This tutorial's target is the NIF system FeS cluster assembly NifU C-terminal domain-containing protein, from the Terrabacteria group.

Target sequence, numbered from its first residue: MLLGMFEEPRIHRVEVSFVGTPPARRVERASGVSEVVIEGSTLRCLVCGSFQPFIEALGGHEVVDLTSVPVLSPARRTSPPVPRSGGDDDT

Starting nanobody, also numbered sequentially from its first residue: QVQLQESGGGLVQAGGSLRLSCAASGQTSRILVMGWFRQAPGKEREFVALIIWSIGATYYADSVQGRFTISRDNAETTVYLQMNSLKPEDTAVYYCAAGRLRYPYRDEYYDYWGQGTQVTVSS

The predicted pose of the binder on its target:
Amino acid sequence: MLLGMFEEPRIHRVEVSFVGTPPARRVERASGVSEVVIEGSTLRCLVCGSFQPFIEALGGHEVVDLTSVPVLSPARRTSPPVPRSGGDDDT
Amino acid sequence: QVQLQESGGGLVQAGGSLRLSCAASGQTSRILVMGWFRQAPGKEREFVALIIWSIGATYYADSVQGRFTISRDNAETTVYLQMNSLKPEDTAVYYCAAGRLRYPYRDEYYDYWGQGTQVTVSS
Repeated sequence: MLLGMFEEPRIHRVEVSFVGTPPARRVERASGVSEVVIEGSTLRCLVCGSFQPFIEALGGHEVVDLTSVPVLSPARRTSPPVPRSGGDDDT
Repeated sequence: QVQLQESGGGLVQAGGSLRLSCAASGQTSRILVMGWFRQAPGKEREFVALIIWSIGATYYADSVQGRFTISRDNAETTVYLQMNSLKPEDTAVYYCAAGRLRYPYRDEYYDYWGQGTQVTVSS
């Protein structure tokens, strides 16, 4: 746990509009991403921590627009983050 | 109709630091990503770092992770590349690029390019 994380929002609500079908499965698998919702060519999700896995998940898909807002009271912040060991249980 | 203007290149000793700047002007509302690429003599141009303009998210090549930091001016369409702990292997012409988000680490998907600025790291 780094002190700098309390000075910057850890979670962002992200909305992405695509040309064509959003890469829902790849985005759902990306580290730190949760609550993925698809409406037509638009994908919305939460990104916790680094955006790098999320950006990688968009590869091969053309983005028309991408916006985010920081989440002051994210749904996932009702309890402290729990470190994972021995497996990936972030669904 | 976007113009990119780079500055900040030069000669520096190994272990030193440089800060590159790239200012975008024109129809900047069409820019979703800005980034830096570099090309050493006799090598292909390679990705260095990018920032997603609308959200400030960043991404780095493995070779510069932890040493380089890309940032932006919140008020303007200007990006910076802070280069620390420079190595002779970082010697290259550094190019600023801007474009749409599709394959942001692939140079053929950037629509606008600066002229390049030389960075030379002496051993």

Structures and outcomes alike are computed here, not measured, so any statement that a design binds better or worse is a model's prediction.

The first current lead is the starting nanobody itself, and the first design makes the edit I55→Q. I55 sits in CDR2, where it packs against F51, L66, T67 and S68 of the target. The edited design is predicted to bind more weakly, so the lead stays as it was. The model finds no dependable placement for Q55. A likely reason is that a polar amide is a poorer partner than a greasy side chain for F51 and L66.

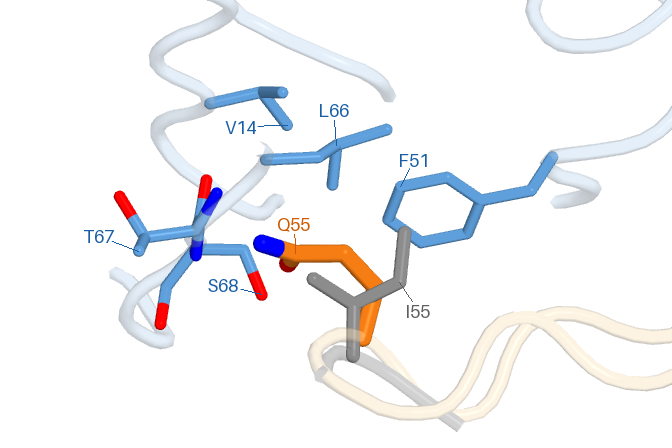
Close-up of I55→Q, with the old side chain in gray, the new one in orange, and the target's residues, including F51, L66, T67 and S68, in blue. The close-ups each come from a single predicted structure, whose polar contacts are dashed; the description keeps to bonds found in a majority of the models.

The next design carries Y103→D, in CDR3. Y103 lies against two target glycines, G59 and G60. With D103 the nanobody is predicted to bind far more tightly, and it becomes the current lead. D103 still packs on G59, and its side chain now hydrogen-bonds to the backbone of G60. Elsewhere, the backbone of the binder's Y60 gains a hydrogen bond to Q52, while L32 loses its packing on V63 and R102 loses both its backbone pairing with G60 and its salt bridge with E62. Perhaps a small, acidic side chain suits this glycine loop because it can bond to exposed backbone.

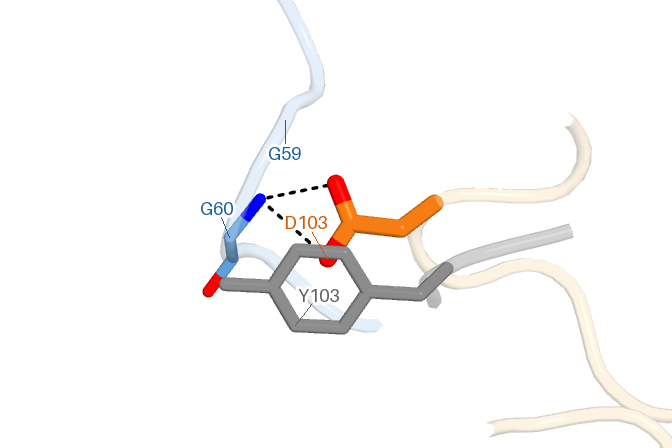
Close-up of Y103→D beside the target's G59 and G60.

Next to D103 is R102, which packs on the target's E62. The edit here is R102→Y. It is predicted to bind far more weakly, and the lead is unchanged. The model cannot place Y102 reliably, so there are no contacts to account for so large a drop.

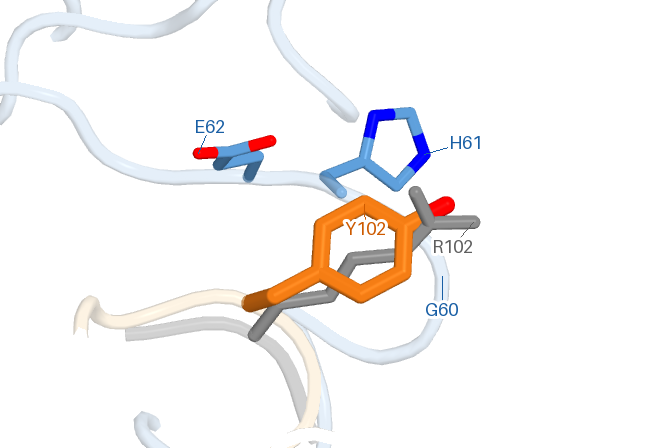
Close-up of R102→Y near the target's G60, H61 and E62.

Two edits arrive together in the following design: A57→L in CDR2 and Y105→L in CDR3. A57 packs on the target's F51, and Y105 on the target's I55. The prediction is far weaker binding, and neither edit is kept. No trustworthy pose emerges for either leucine. Extra bulk at 57 or the lost aromatic ring at 105 could be to blame, but the pair cannot be separated here.

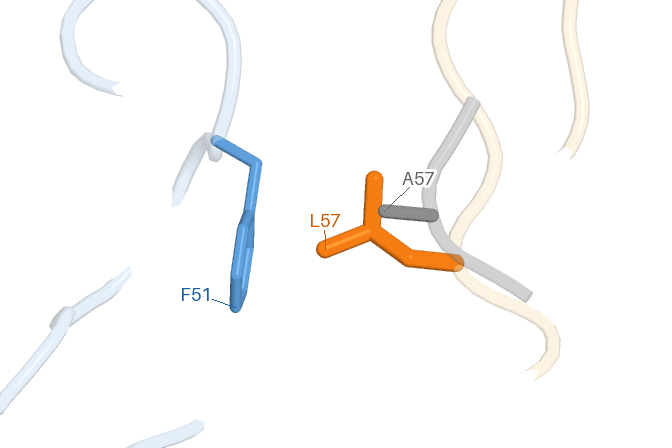
Close-up of A57→L, one of the two edits, beside the target's F51.

D103, now part of the lead, is itself edited next: D103→L. The aspartate packs on G59 and hydrogen-bonds through its side chain to the backbone of G60. The leucine version is predicted to bind far more weakly, and D103 stays. L103 has no reliable pose, but its side chain cannot form hydrogen bonds at all, which probably matters at this spot.

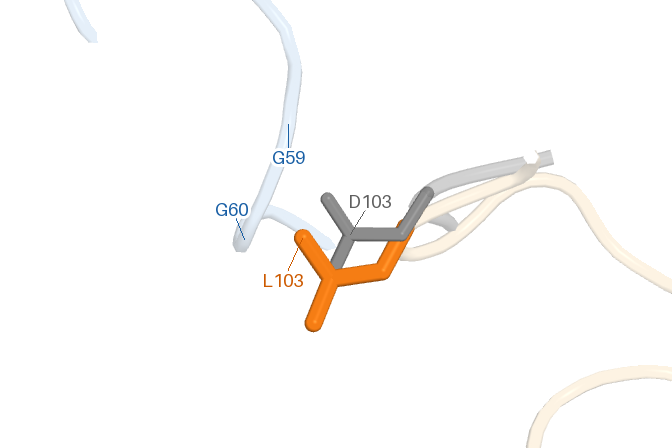
Close-up of D103→L beside the target's G59 and G60.

Position 55 in CDR2 returns with I55→E. As before, the isoleucine rests on F51, L66, T67 and S68. This design is predicted to bind far more weakly than the current lead, which stands. Again the model settles on no convincing pose. A negative charge is likely costly to bury against F51 and L66.

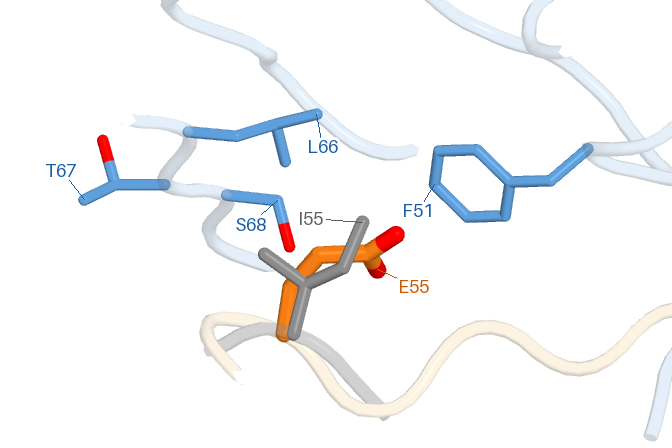
Close-up of I55→E near the target's F51, L66, T67 and S68.

Another paired design combines Y59→T in CDR2 with L101→Y in CDR3. Y59 packs on the target's Q52, I55 and E56 and hydrogen-bonds to E56; L101 packs on V63 and pairs with it backbone to backbone. Together the edits are predicted to bind far more weakly, and both are dropped. T59 keeps Q52 and I55 but loses E56. Y101 keeps its V63 contacts, adds L58, and hydrogen-bonds through its side chain to the backbone of the target's I55. Meanwhile, the hydrogen bonds from the binder's Y60 to Q52 and from D103 to G60 disappear. Those losses may outweigh the gains, though the contacts cannot say which edit is responsible.

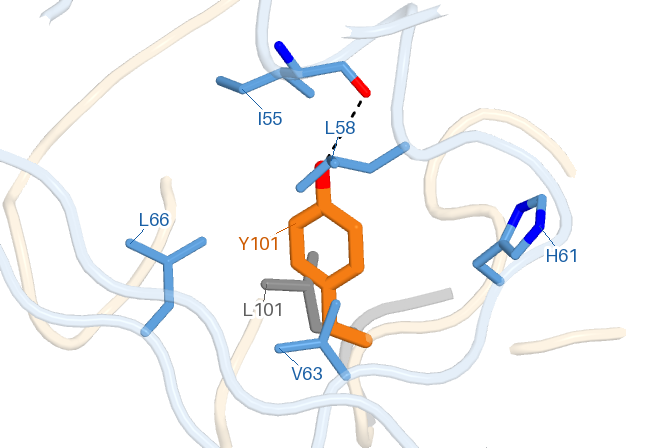
Close-up of L101→Y, one of the two edits, near the target's I55, L58, H61, V63 and L66.

Y105 now changes alone, as Y105→W. The tyrosine packs on the target's I55. With tryptophan, the nanobody is predicted to bind more tightly, and the lead now carries both D103 and W105. W105 packs on I55, E56 and G59, so the larger aromatic surface probably covers more of the target.

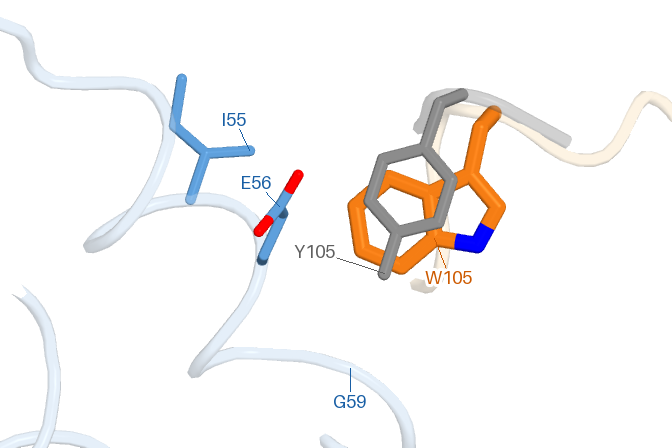
Close-up of Y105→W near the target's I55, E56 and G59.

The next design edits L101→N. L101 packs on the target's V63 and pairs with its backbone. Predicted binding is far weaker, and leucine remains in the lead. N101 keeps both kinds of contact with V63, but the whole pose shifts and L32 loses its packing on V64. Polar asparagine is probably a poorer match than leucine for a valine.

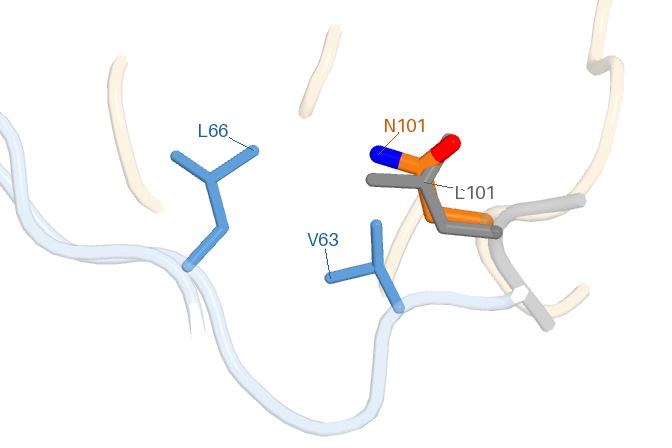
Close-up of L101→N near the target's V63 and L66.

A57→M tests a longer side chain at the CDR2 position that packs on F51. It is predicted to bind far more weakly, so A57 stays. Yet M57 touches more of the target, reaching F51, Q52 and I55. The contacts do not explain the drop; one possibility is that the added bulk fits at a cost they do not show.

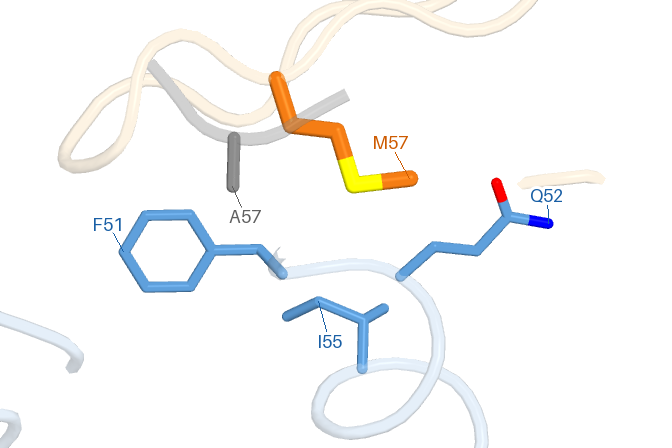
Close-up of A57→M near the target's F51, Q52 and I55.

Two neighbors in CDR2 change together: W53→L and S54→K. W53 has no steady contact with the target, whereas the side chain of S54 hydrogen-bonds to the backbone of L66. The pair is predicted to bind more tightly, and L53 and K54 join D103 and W105 in the current lead. L53 still makes no steady contact, but K54 forms a salt bridge with D65. R100 also gains one with E62, L101 adds packing on L66, and L32 trades V64 for V63. Opposite charges meeting at D65 are a plausible contributor, though the two edits are not separated.

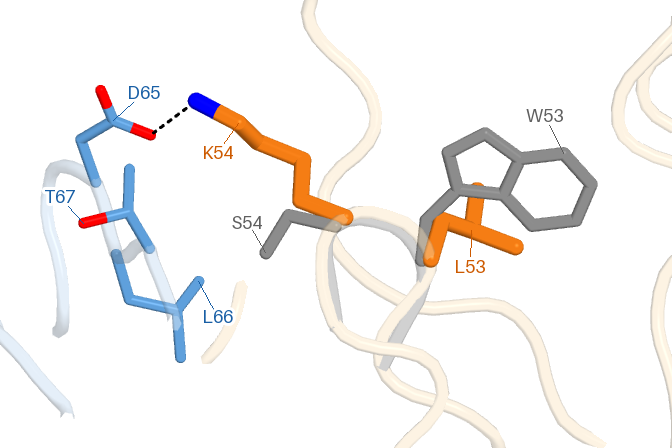
Close-up of S54→K and W53→L near the target's D65, L66 and T67.

K54→W follows, replacing the lysine that pairs with D65. This design is predicted to bind far more weakly, and K54 is retained. W54 only grazes D65 and L66, and L101 loses its packing on L66. Tryptophan carries no positive charge to answer D65, which likely contributes.

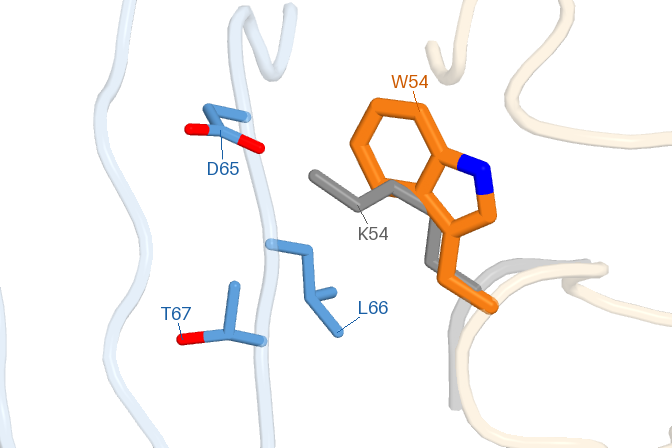
Close-up of K54→W near the target's D65, L66 and T67.

R102→Y comes up again, now on a lead that also holds W105, L53 and K54. R102 still packs on E62. This time the design is predicted to bind about as tightly as the lead, which is left unchanged. Y102 packs on G60, H61 and E62, so broader aromatic contact may make up for the lost charge. Why the same edit fared so differently on the earlier lead is not clear from the contacts.

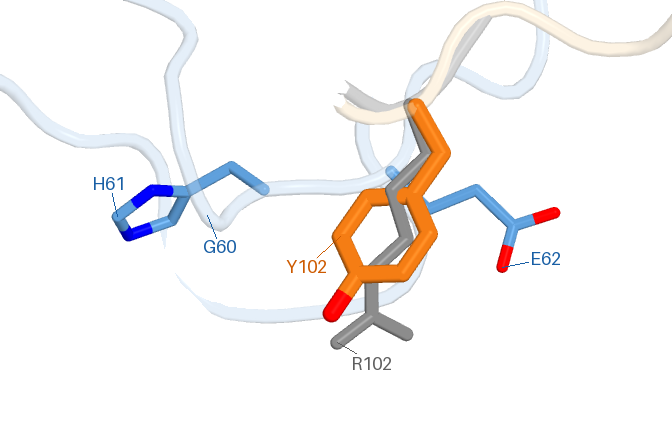
Close-up of R102→Y near the target's G60, H61 and E62.

The next design joins Y59→N with L101→R. Y59 packs on the target's Q52, I55 and E56 and hydrogen-bonds to E56; L101 packs on V63 and L66 and keeps its backbone pairing with V63. Binding is predicted to be far weaker, and the lead holds. Neither new residue has a dependable pose. Losing an aromatic ring and placing a charge against greasy residues could each hurt, but their shares are unknown.

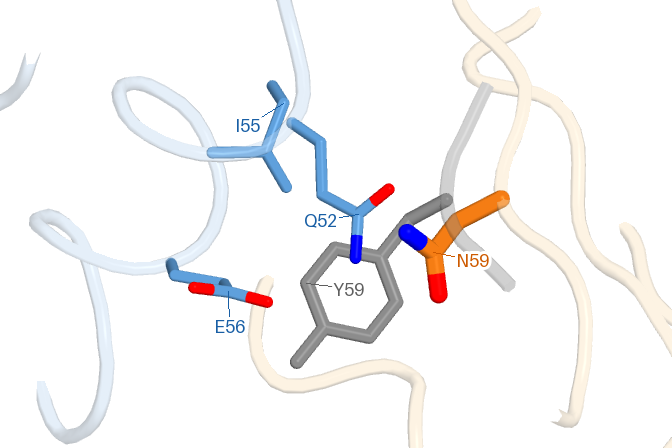
Close-up of Y59→N, one of the two edits, near the target's Q52, I55 and E56.

L32→V in CDR1 is then paired with I55→L in CDR2. L32 packs on V63, and the binder's I55 on F51, L66, T67 and S68. The combination is predicted to bind far more weakly, and neither edit is carried forward. V32 makes only light contact with V63, V64, D65 and L66, while L55 keeps F51 and L66 but loses T67 and S68. K54 gives up its salt bridge with D65 to pack on L66, Y60 loses its hydrogen bond to Q52, and L101 its packing on L66. Even greasy replacements may fill these spots less well, though the blame cannot be divided.

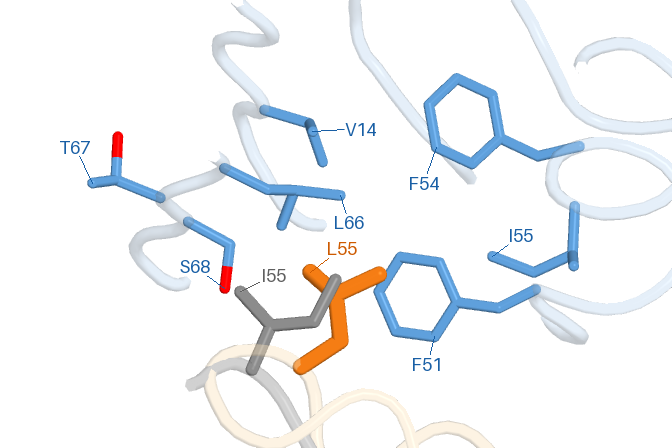
Close-up of I55→L, one of the two edits, near target residues including F51, L66, T67 and S68.

The design after that has R30→S in CDR1 and D103→Y in CDR3. R30 makes no steady contact, and D103 hydrogen-bonds through its side chain to the backbone of G60. The double edit is predicted to bind more weakly, leaving the lead in place. S30 is equally idle. Y103 packs on G59 and G60, R102 regains backbone pairing with G60, and L101 exchanges L66 for L58. The lost side-chain hydrogen bond from D103 is a reasonable suspect, but R30→S may also play a part.

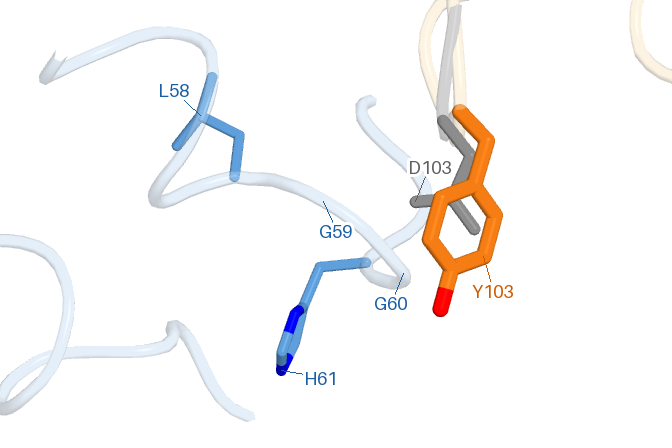
Close-up of D103→Y, one of the two edits, near the target's L58, G59, G60 and H61.

The overall best is therefore the current lead, with W53→L, S54→K, Y103→D and Y105→W, predicted to bind far more tightly than the starting nanobody.

Final sequence: QVQLQESGGGLVQAGGSLRLSCAASGQTSRILVMGWFRQAPGKEREFVALIILKIGATYYADSVQGRFTISRDNAETTVYLQMNSLKPEDTAVYYCAAGRLRDPWRDEYYDYWGQGTQVTVSS

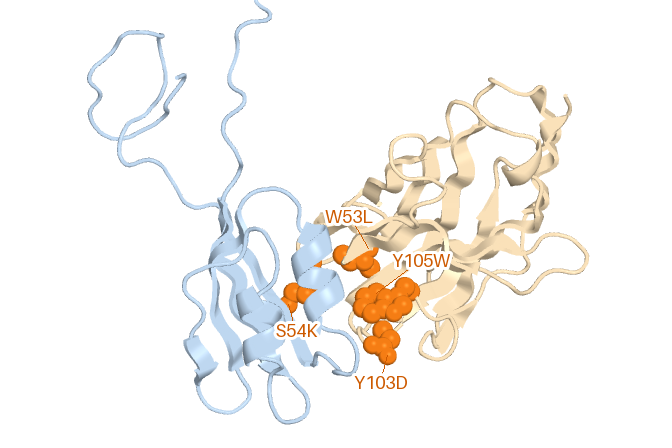
The whole final complex, with the target in pale blue, the binder in pale orange, and the side chains that differ from the start as orange spheres.

What do the predictions favor against this target? In CDR2, they favor isoleucine at 55, against F51 and L66: polar Q and charged E both fare worse, and L does too, though only alongside L32→V. Position 57 favors small alanine, since M alone is predicted to be far weaker and L fails in a pair. A positive charge at 54 suits D65; it arrives together with W53→L, but replacing it with W alone is costly. Y59 looks worth keeping for Q52, I55 and E56, although T and N are tried only with changes at 101.

In CDR3, position 103 favors aspartate, able to hydrogen-bond at the G59–G60 loop, over leucine and probably tyrosine. Position 105 favors a broad aromatic, with W ahead of Y. Position 101 favors leucine against V63: N alone is far weaker, while Y and R fail only in pairs. Position 102 tolerates R or Y in the final setting, but not reliably in others. Above all, the predictions caution against polar or negative groups facing F51 and L66, added bulk at 57, and judging an edit by its number of contacts alone.